# Nanobody variants against a DUF1499 domain

The target was a DUF1499 domain-containing protein from Candidatus Scalindua sp.

Target sequence: MAINRRLVRSCCGRKNFFFETEKPIRKFQLPILERAGYTAPKNFYVAGIFYVRGHDVIATSSYGTTRISVHCHGADCENKLNEFEKVLEEAINTDKHPDSK

Starting nanobody, numbered sequentially: QVQLQESGGGLVQAGGSLRLSCAASGSISDLDPLTWYRQAPGKQREWVATMFPFGILKYASSVEGRFTLSRDNAKNTVYLQMNSLKPEDTAVYYCNLETDYGQYWGQGTQVTVSS

The two are predicted to dock like this:
């Protein structure tokens, strides 16, 4: 298992999660998330901040760390969080391809 | 569209404190990240701190423990409390809002920290 999901309660009745990964999230893995519909604004990427949003999910962290704060703010969040977890697991387990493709 | 206005800059002695304000002309959604950047003369703009959705706060390592973000939703204003100020904190501070409609920038406020 590459990701452990831990529920963290927020002060306003909102449910927040930490997704803890076995490997750090790295910048070269971002295209996997983007192809799945999770947008990363460039100004955060340049600053070294992991921030993506899509499918009513928002995830934030720092590149090179193993804890990601994840929130869902729409309907059907169980499924949406499960889908994000699958995409995140694919991303963190993907090594950068050599330029020789 | 949203207009941002920074305020609260000034001249302060090292070790002192300032609170910067970023006031918006309309409601600031808590789904829109609000970021403080700073730029000293002759340097590239530097990320300082971001208020992410759902109360997630991130700080540059150079300011963590000294600077604190907060928000007053009734005033559509985000604050940057700057404590234990150092001469290297001298810069123009800009707030930035990332929205579905694009990015919005304030005009900046000068912070000068004397030794």
């Amino acid at each position: 298992m590459a990701i452990n999901r831990r529920l963290v309660r927020s002060c306003c009745g909102r449910k927040n999660f930490f997704f803890e990964t076995e490997k750090p999230i790295r910048k070269f893995q971002l295209p996997i998330l983007e192809r799945a519909g999770y947008t990363a604004p460039k100004n955060f990427y340049v600053a070294g901040i992991f921030y993506v949003r899509g499918h009513d999910v928002i995830a934030t962290s720092s590149y090179g760390t193993t804890r990601i704060s994840v929130h869902c703010h729409g309907a059907d969040c169980e499924n949406k969080l499960n889908e994000f977890e699958k995409v995140l697991e694919e991303a963190i387990n993907t090594d950068k391809h050599p330029d020789s493709k | 569209q949203v207009q941002l206005q920074e305020s609260g800059g000034g001249l302060v002695q090292a070790g002192g404190s300032l609170r910067l304000s970023c006031a918006a002309s309309g409601s600031i959604s808590d789904l829109d990240p609000l970021t403080w950047y700073r730029q000293a003369p002759g340097k590239q703009r530097e990320w300082v701190a971001t208020m992410f959705p759902f109360g997630i706060l991130k700080y540059a390592s150079s300011v963590e423990g000294r600077f604190t973000l907060s928000r007053d939703n009734a005033k559509n204003t985000v604050y940057l409390q700057m404590n234990s100020l150092k001469p290297e904190d001298t810069a123009v501070y800009y707030c930035n809002l990332e929205t579905d409609y694009g990015q919005y920038w304030g005009q900046g406020t000068q912070v000068t920290v004397s030794s």

All structures and shifts in binding were computed, not measured.

## 1. Positions 33 and 103

With Pro33 to Leu in CDR1 and Gln103 to Glu in CDR3, the nanobody was predicted to be an inferior binder. Pro33 had rested on the target's Phe44 and Tyr51, while Gln103 only grazed its Asn43. The variant had no reliable pose, so neither change could be blamed individually.

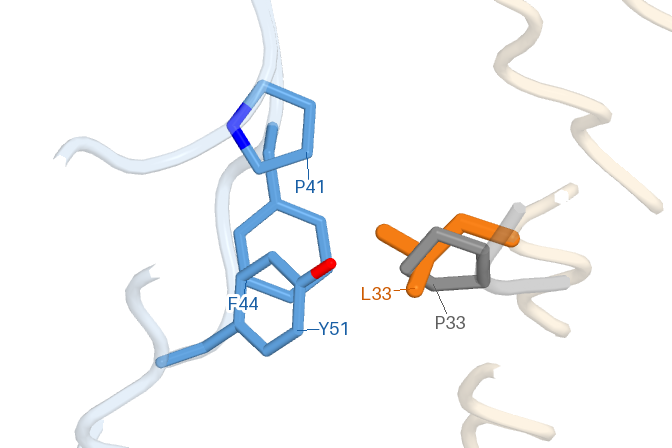
Pro33 to Leu near the target's Phe44 and Tyr51, with the old side chain gray, the new one orange and target residues blue. Here and below, any dashes link polar atoms that lie close in one sampled model; the text follows the consensus of the predictions, so the two can differ.

## 2. Position 33

Pro33 to Arg underperformed the incumbent, still the starting design, in the prediction. No dependable pose emerged. Proline's compact, rigid ring probably suited the target's aromatic Phe44 and Tyr51 better than a long, charged chain did.

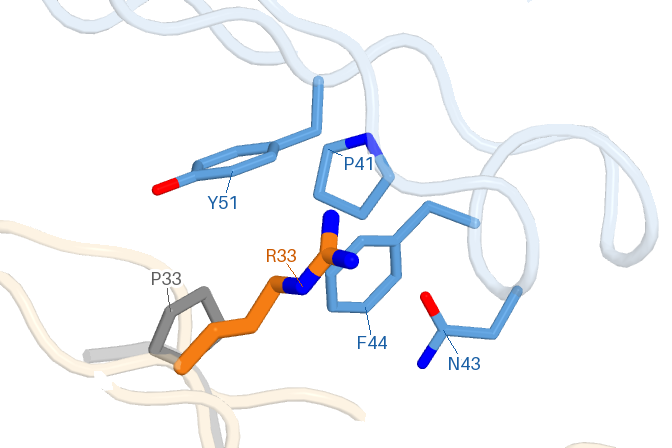
Pro33 to Arg, overlaid on the earlier pose, near target Phe44 and Tyr51.

## 3. Positions 54 and 58

After Phe54 to His and Lys58 to Leu, both in CDR2, predicted affinity was about unchanged, and the incumbent stayed. His54 kept phenylalanine's contacts with the target's Arg14 and His71 but lost its His73. Position 58 moved from the target's Ser61 to its hydrophobic Ile49. A small loss and gain may have cancelled.

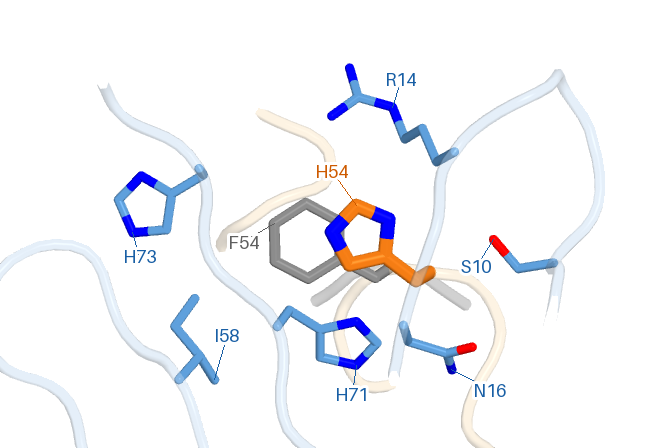
Phe54 to His beside target Arg14, His71 and His73.

## 4. Positions 31 and 54

For Leu31 to Met in CDR1 with Phe54 to Met, computed affinity stayed roughly level, and neither was adopted. Met31 lost a backbone hydrogen bond to the target's Arg53 but kept its His73 and added its Arg14, Ile58 and His71. Met54 held target His71, exchanging Arg14 and His73 for Asn16. The flexible chains apparently just redistributed the packing.

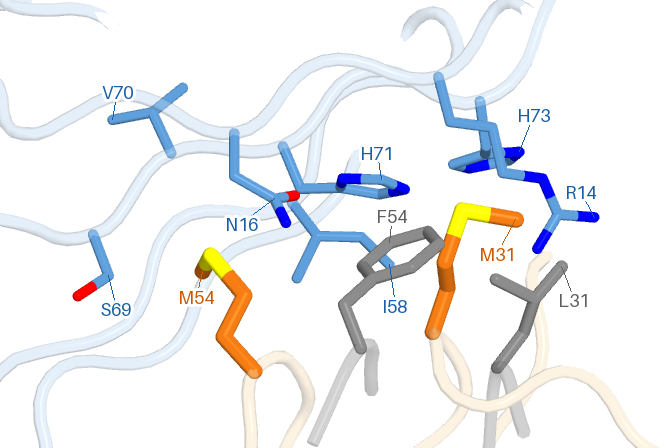
Leu31 to Met and Phe54 to Met among target Arg14, Asn16, Ile58, His71 and His73.

## 5. Positions 53 and 96

With Pro53 to Ala in CDR2 and Asn96 to Arg in CDR3, affinity was estimated to be higher, and both were carried forward. The contacts did not explain it: Ala53 gave up proline's packing against the target's Ile58, and Arg96 merely brushed its Asn43, as asparagine had. Removing proline may have let CDR2 settle differently.

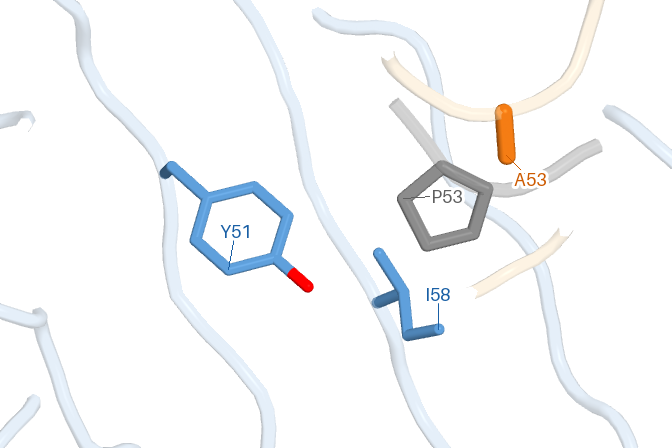
Pro53 to Ala near target Tyr51 and Ile58.

## 6. Positions 30 and 31

Asp30 to Tyr plus Leu31 to Ile, both in CDR1, gave a much poorer predicted binder with no trustworthy pose. Asp30 had formed a salt bridge with the target's Arg14, and the incumbent's Leu31 lay against target Arg14, Ile58, His71 and His73. Losing the charge or branching closer to the backbone could each have hurt.

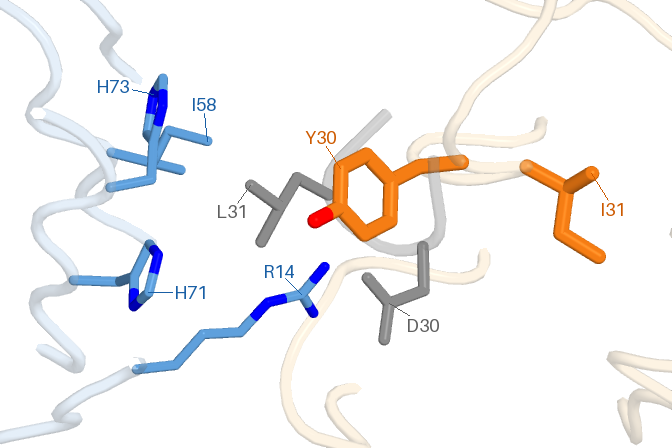
Asp30 to Tyr and Leu31 to Ile, overlaid on the earlier pose, near target Arg14, Ile58, His71 and His73.

## 7. Positions 50 and 58

Thr50 to Ser with Lys58 to Met, both in CDR2, outperformed the incumbent in the calculation and replaced it. Thr50 had pressed against the target's Phe44, whereas Ser50 only skimmed that residue and target Ile49. Met58 lost lysine's hydrogen bond to target Ser62, kept Ile49 and added Ser61. An uncharged chain plausibly suited Ile49, but the changes were never separated.

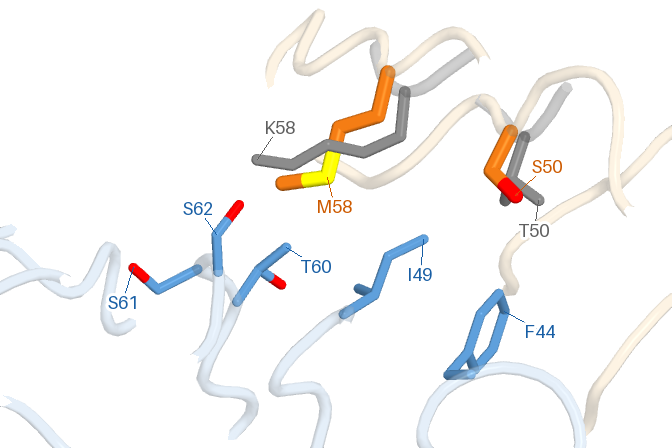
Thr50 to Ser and Lys58 to Met near target Phe44, Ile49, Ser61 and Ser62.

## 8. Positions 33 and 50

Following Pro33 to Thr and Ser50 to Gly, predicted affinity was far lower, with no credible pose. Ser50 had made little contact, so losing proline's fit against the target's Phe44 and Tyr51 seemed the likelier cause, although glycine could also have loosened CDR2.

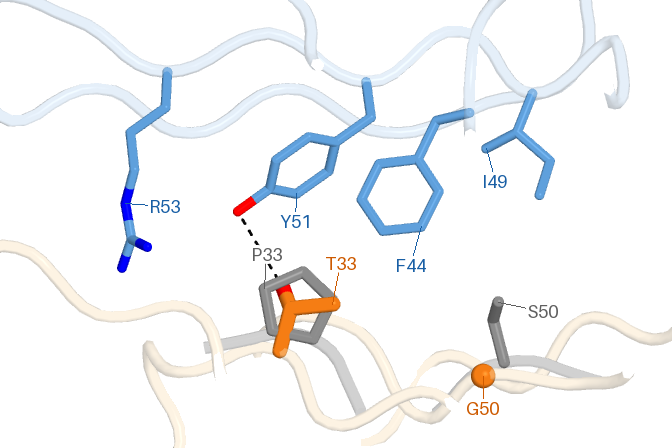
Pro33 to Thr and Ser50 to Gly near target Phe44, Ile49 and Tyr51.

## 9. Positions 52 and 54

For Phe52 to Val with Phe54 to His, modelled affinity fell sharply, and the pose became uncertain. Phe52, in CDR2, had covered the target's Phe44, Ile49, Tyr51 and Thr60. Phe54 had lain against target Arg9, Arg14, Asn16 and His71. Since His54 was tolerated in variant 3, albeit in another background, suspicion fell on valine being too small for that hydrophobic patch.

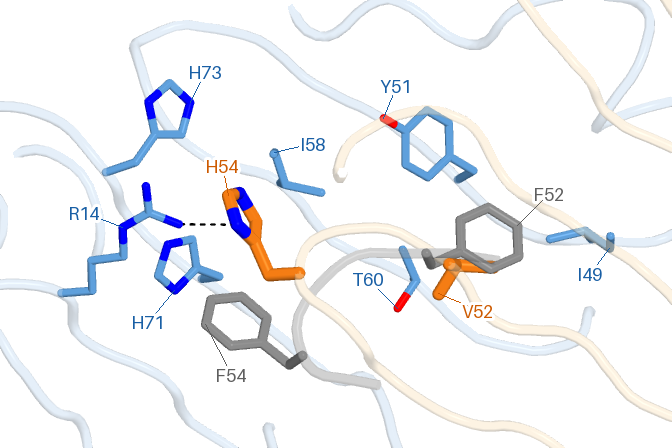
Phe52 to Val and Phe54 to His near target Arg14, Ile49, Tyr51, Thr60 and His71.

## 10. Positions 31 and 52

With Leu31 to Ile and Phe52 to Tyr, affinity was estimated to be far below the incumbent's. No convincing pose remained. Tyrosine's hydroxyl may have fitted poorly among the target's Phe44, Ile49, Tyr51 and Thr60, but Ile31 also appeared in variant 6 and could have contributed to both losses.

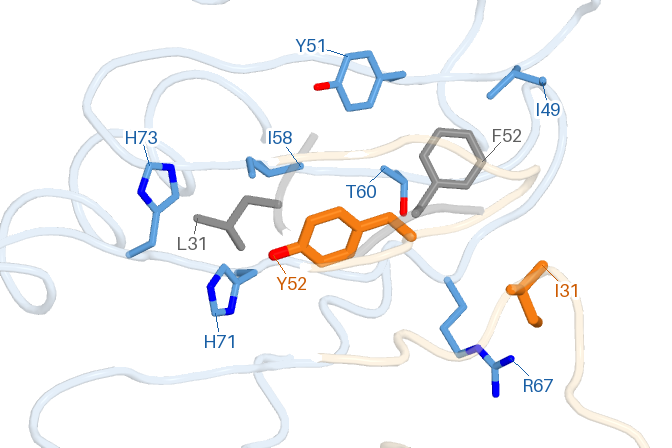
Leu31 to Ile and Phe52 to Tyr near target Ile49, Tyr51, Ile58, Thr60 and His73.

## 11. Position 50

With Ser50 to Phe, the nanobody was predicted to be a weaker binder. The new ring packed against the target's Phe44 and Ile49, which serine had hardly reached. However, the binder's Phe52 left Phe44 and picked up target Ile58, while its Leu31 lost target Arg14 and His73. The extra bulk apparently displaced better contacts.

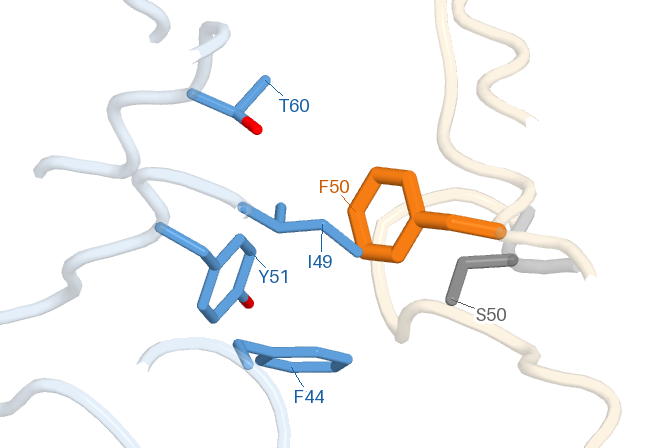
Ser50 to Phe beside target Phe44 and Ile49.

## 12. Position 54

Phe54 to Asp fell far short of the incumbent in the prediction. Phenylalanine had made a backbone hydrogen bond to the target's Arg9 and packed against its Arg9, Arg14, Asn16 and His71. Asp54 made a backbone hydrogen bond to Arg14, and both touched and hydrogen-bonded to His71, but formed no salt bridge. Despite the nearby arginines, broad packing seemed more valuable than negative charge.

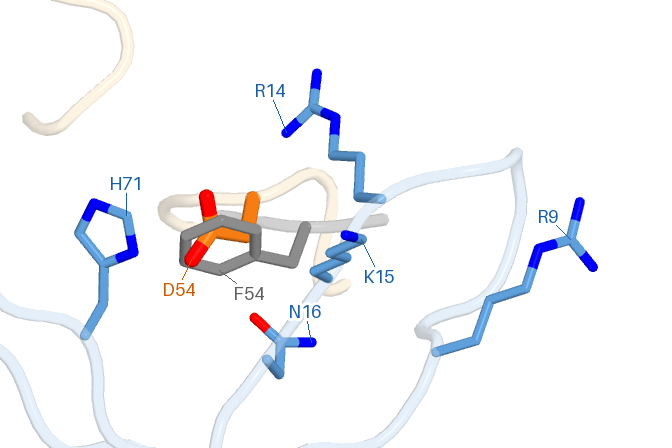
Phe54 to Asp among target Arg9, Arg14, Asn16 and His71.

## 13. Positions 54 and 58

After Phe54 to Glu and Met58 to Gln, computed affinity was much lower, and no pose was reliable. A longer acid thus did not rescue position 54, though Gln58 confounded the comparison by putting a polar amide where methionine had met the target's Ile49 and Ser61.

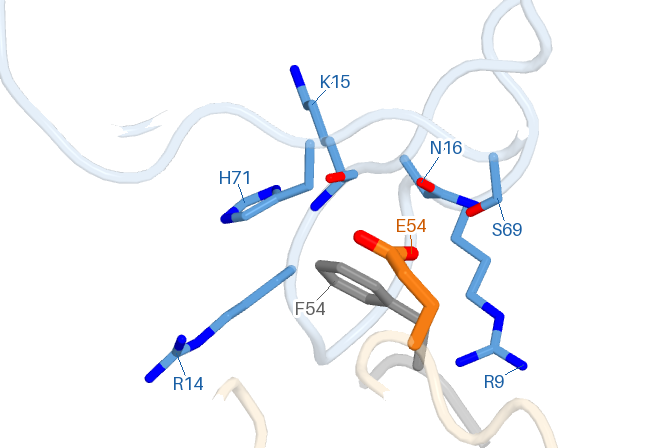
Phe54 to Glu, overlaid on the earlier pose, near target Arg9, Arg14, Asn16 and His71.

## 14. Position 31

For Leu31 to Met alone, predicted affinity dropped. Leucine's packing against the target's Arg14, Ile58, His71 and His73 gave way to no lasting contact, and the binder's Asp32 lost its salt bridge to target Arg53. Met31 had packed well alongside Met54 in variant 4, so its fit probably depended on the surrounding sequence.

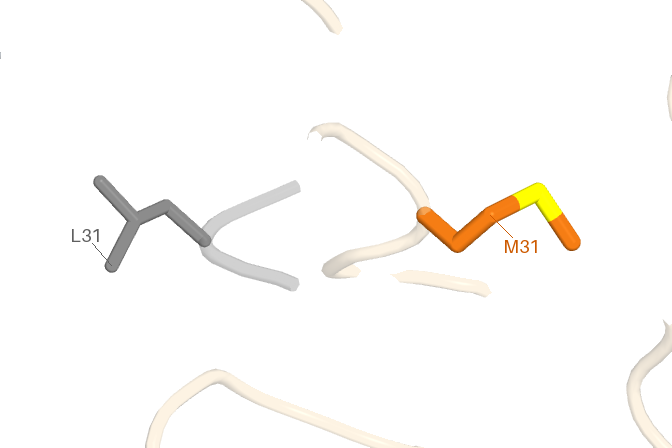
Leu31 to Met, with the old binder overlaid on the new pose and no target residue close enough to draw.

## 15. Position 96

With Arg96 to Asn, a reversion, affinity was estimated to exceed the incumbent's, and the change was kept. Arg96 had by then been packing against the target's Asn43. Asn96 made no stable contact, and the binder's framework Tyr37 lost its hydrogen bond to Asn43, so the contacts offered no explanation. The result suggested that Ala53 had supplied the gain in variant 5.

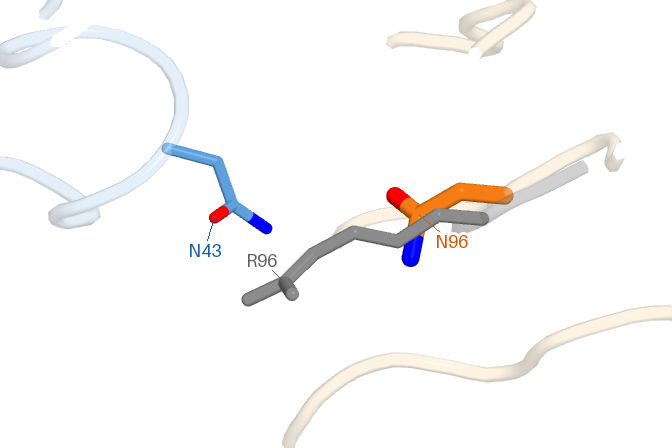
Arg96 to Asn beside target Asn43.

## 16. Position 50

With Ser50 to Arg, the nanobody was predicted to be a far inferior binder, and it lacked a dependable pose. Serine had only grazed the target's Phe44. Arginine probably crowded that hydrophobic spot, as phenylalanine seemed to, while also burying a charge.

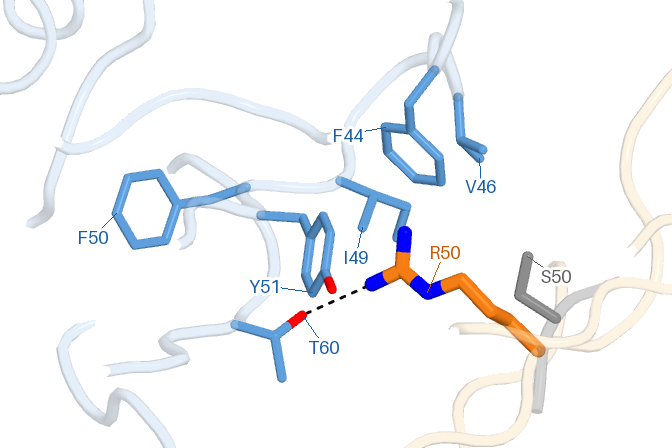
Ser50 to Arg near target Phe44, Ile49 and Tyr51.

## The best design and what the target wants

Variant 15 was best overall, retaining Thr50 to Ser, Pro53 to Ala and Lys58 to Met. It was predicted to bind far better than the start, with moderate confidence in the modelled interface.

Final sequence: QVQLQESGGGLVQAGGSLRLSCAASGSISDLDPLTWYRQAPGKQREWVASMFAFGILMYASSVEGRFTLSRDNAKNTVYLQMNSLKPEDTAVYYCNLETDYGQYWGQGTQVTVSS

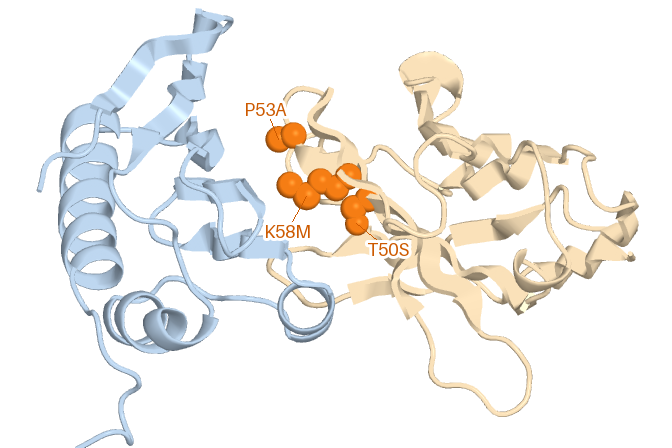
The final complex, with the target pale blue, the binder pale orange and side chains differing from the start as orange spheres.

The predictions favored a hydrophobic core, with the binder's Pro33 and Phe52 on the target's Phe44 and Tyr51, and its Trp47, Phe52 and Met58 on target Ile49. Position 54 suited a sizeable neutral side chain, such as phenylalanine, against target Arg9, Arg14, Asn16 and His71. Leucine was the safest choice at 31, against target Ile58 and His73.

Acids sat where they formed salt bridges: binder Asp30 with target Arg14, and binder Asp32 and Asp100 with target Arg53, though none was tested alone. Small residues were favored at binder positions 50 and 53, and asparagine over arginine at 96.

The predictions argued against bulk at 50, acids at 54 and replacing Pro33. Changes to Asp30 or Phe52 also looked risky, although that evidence came only from paired changes.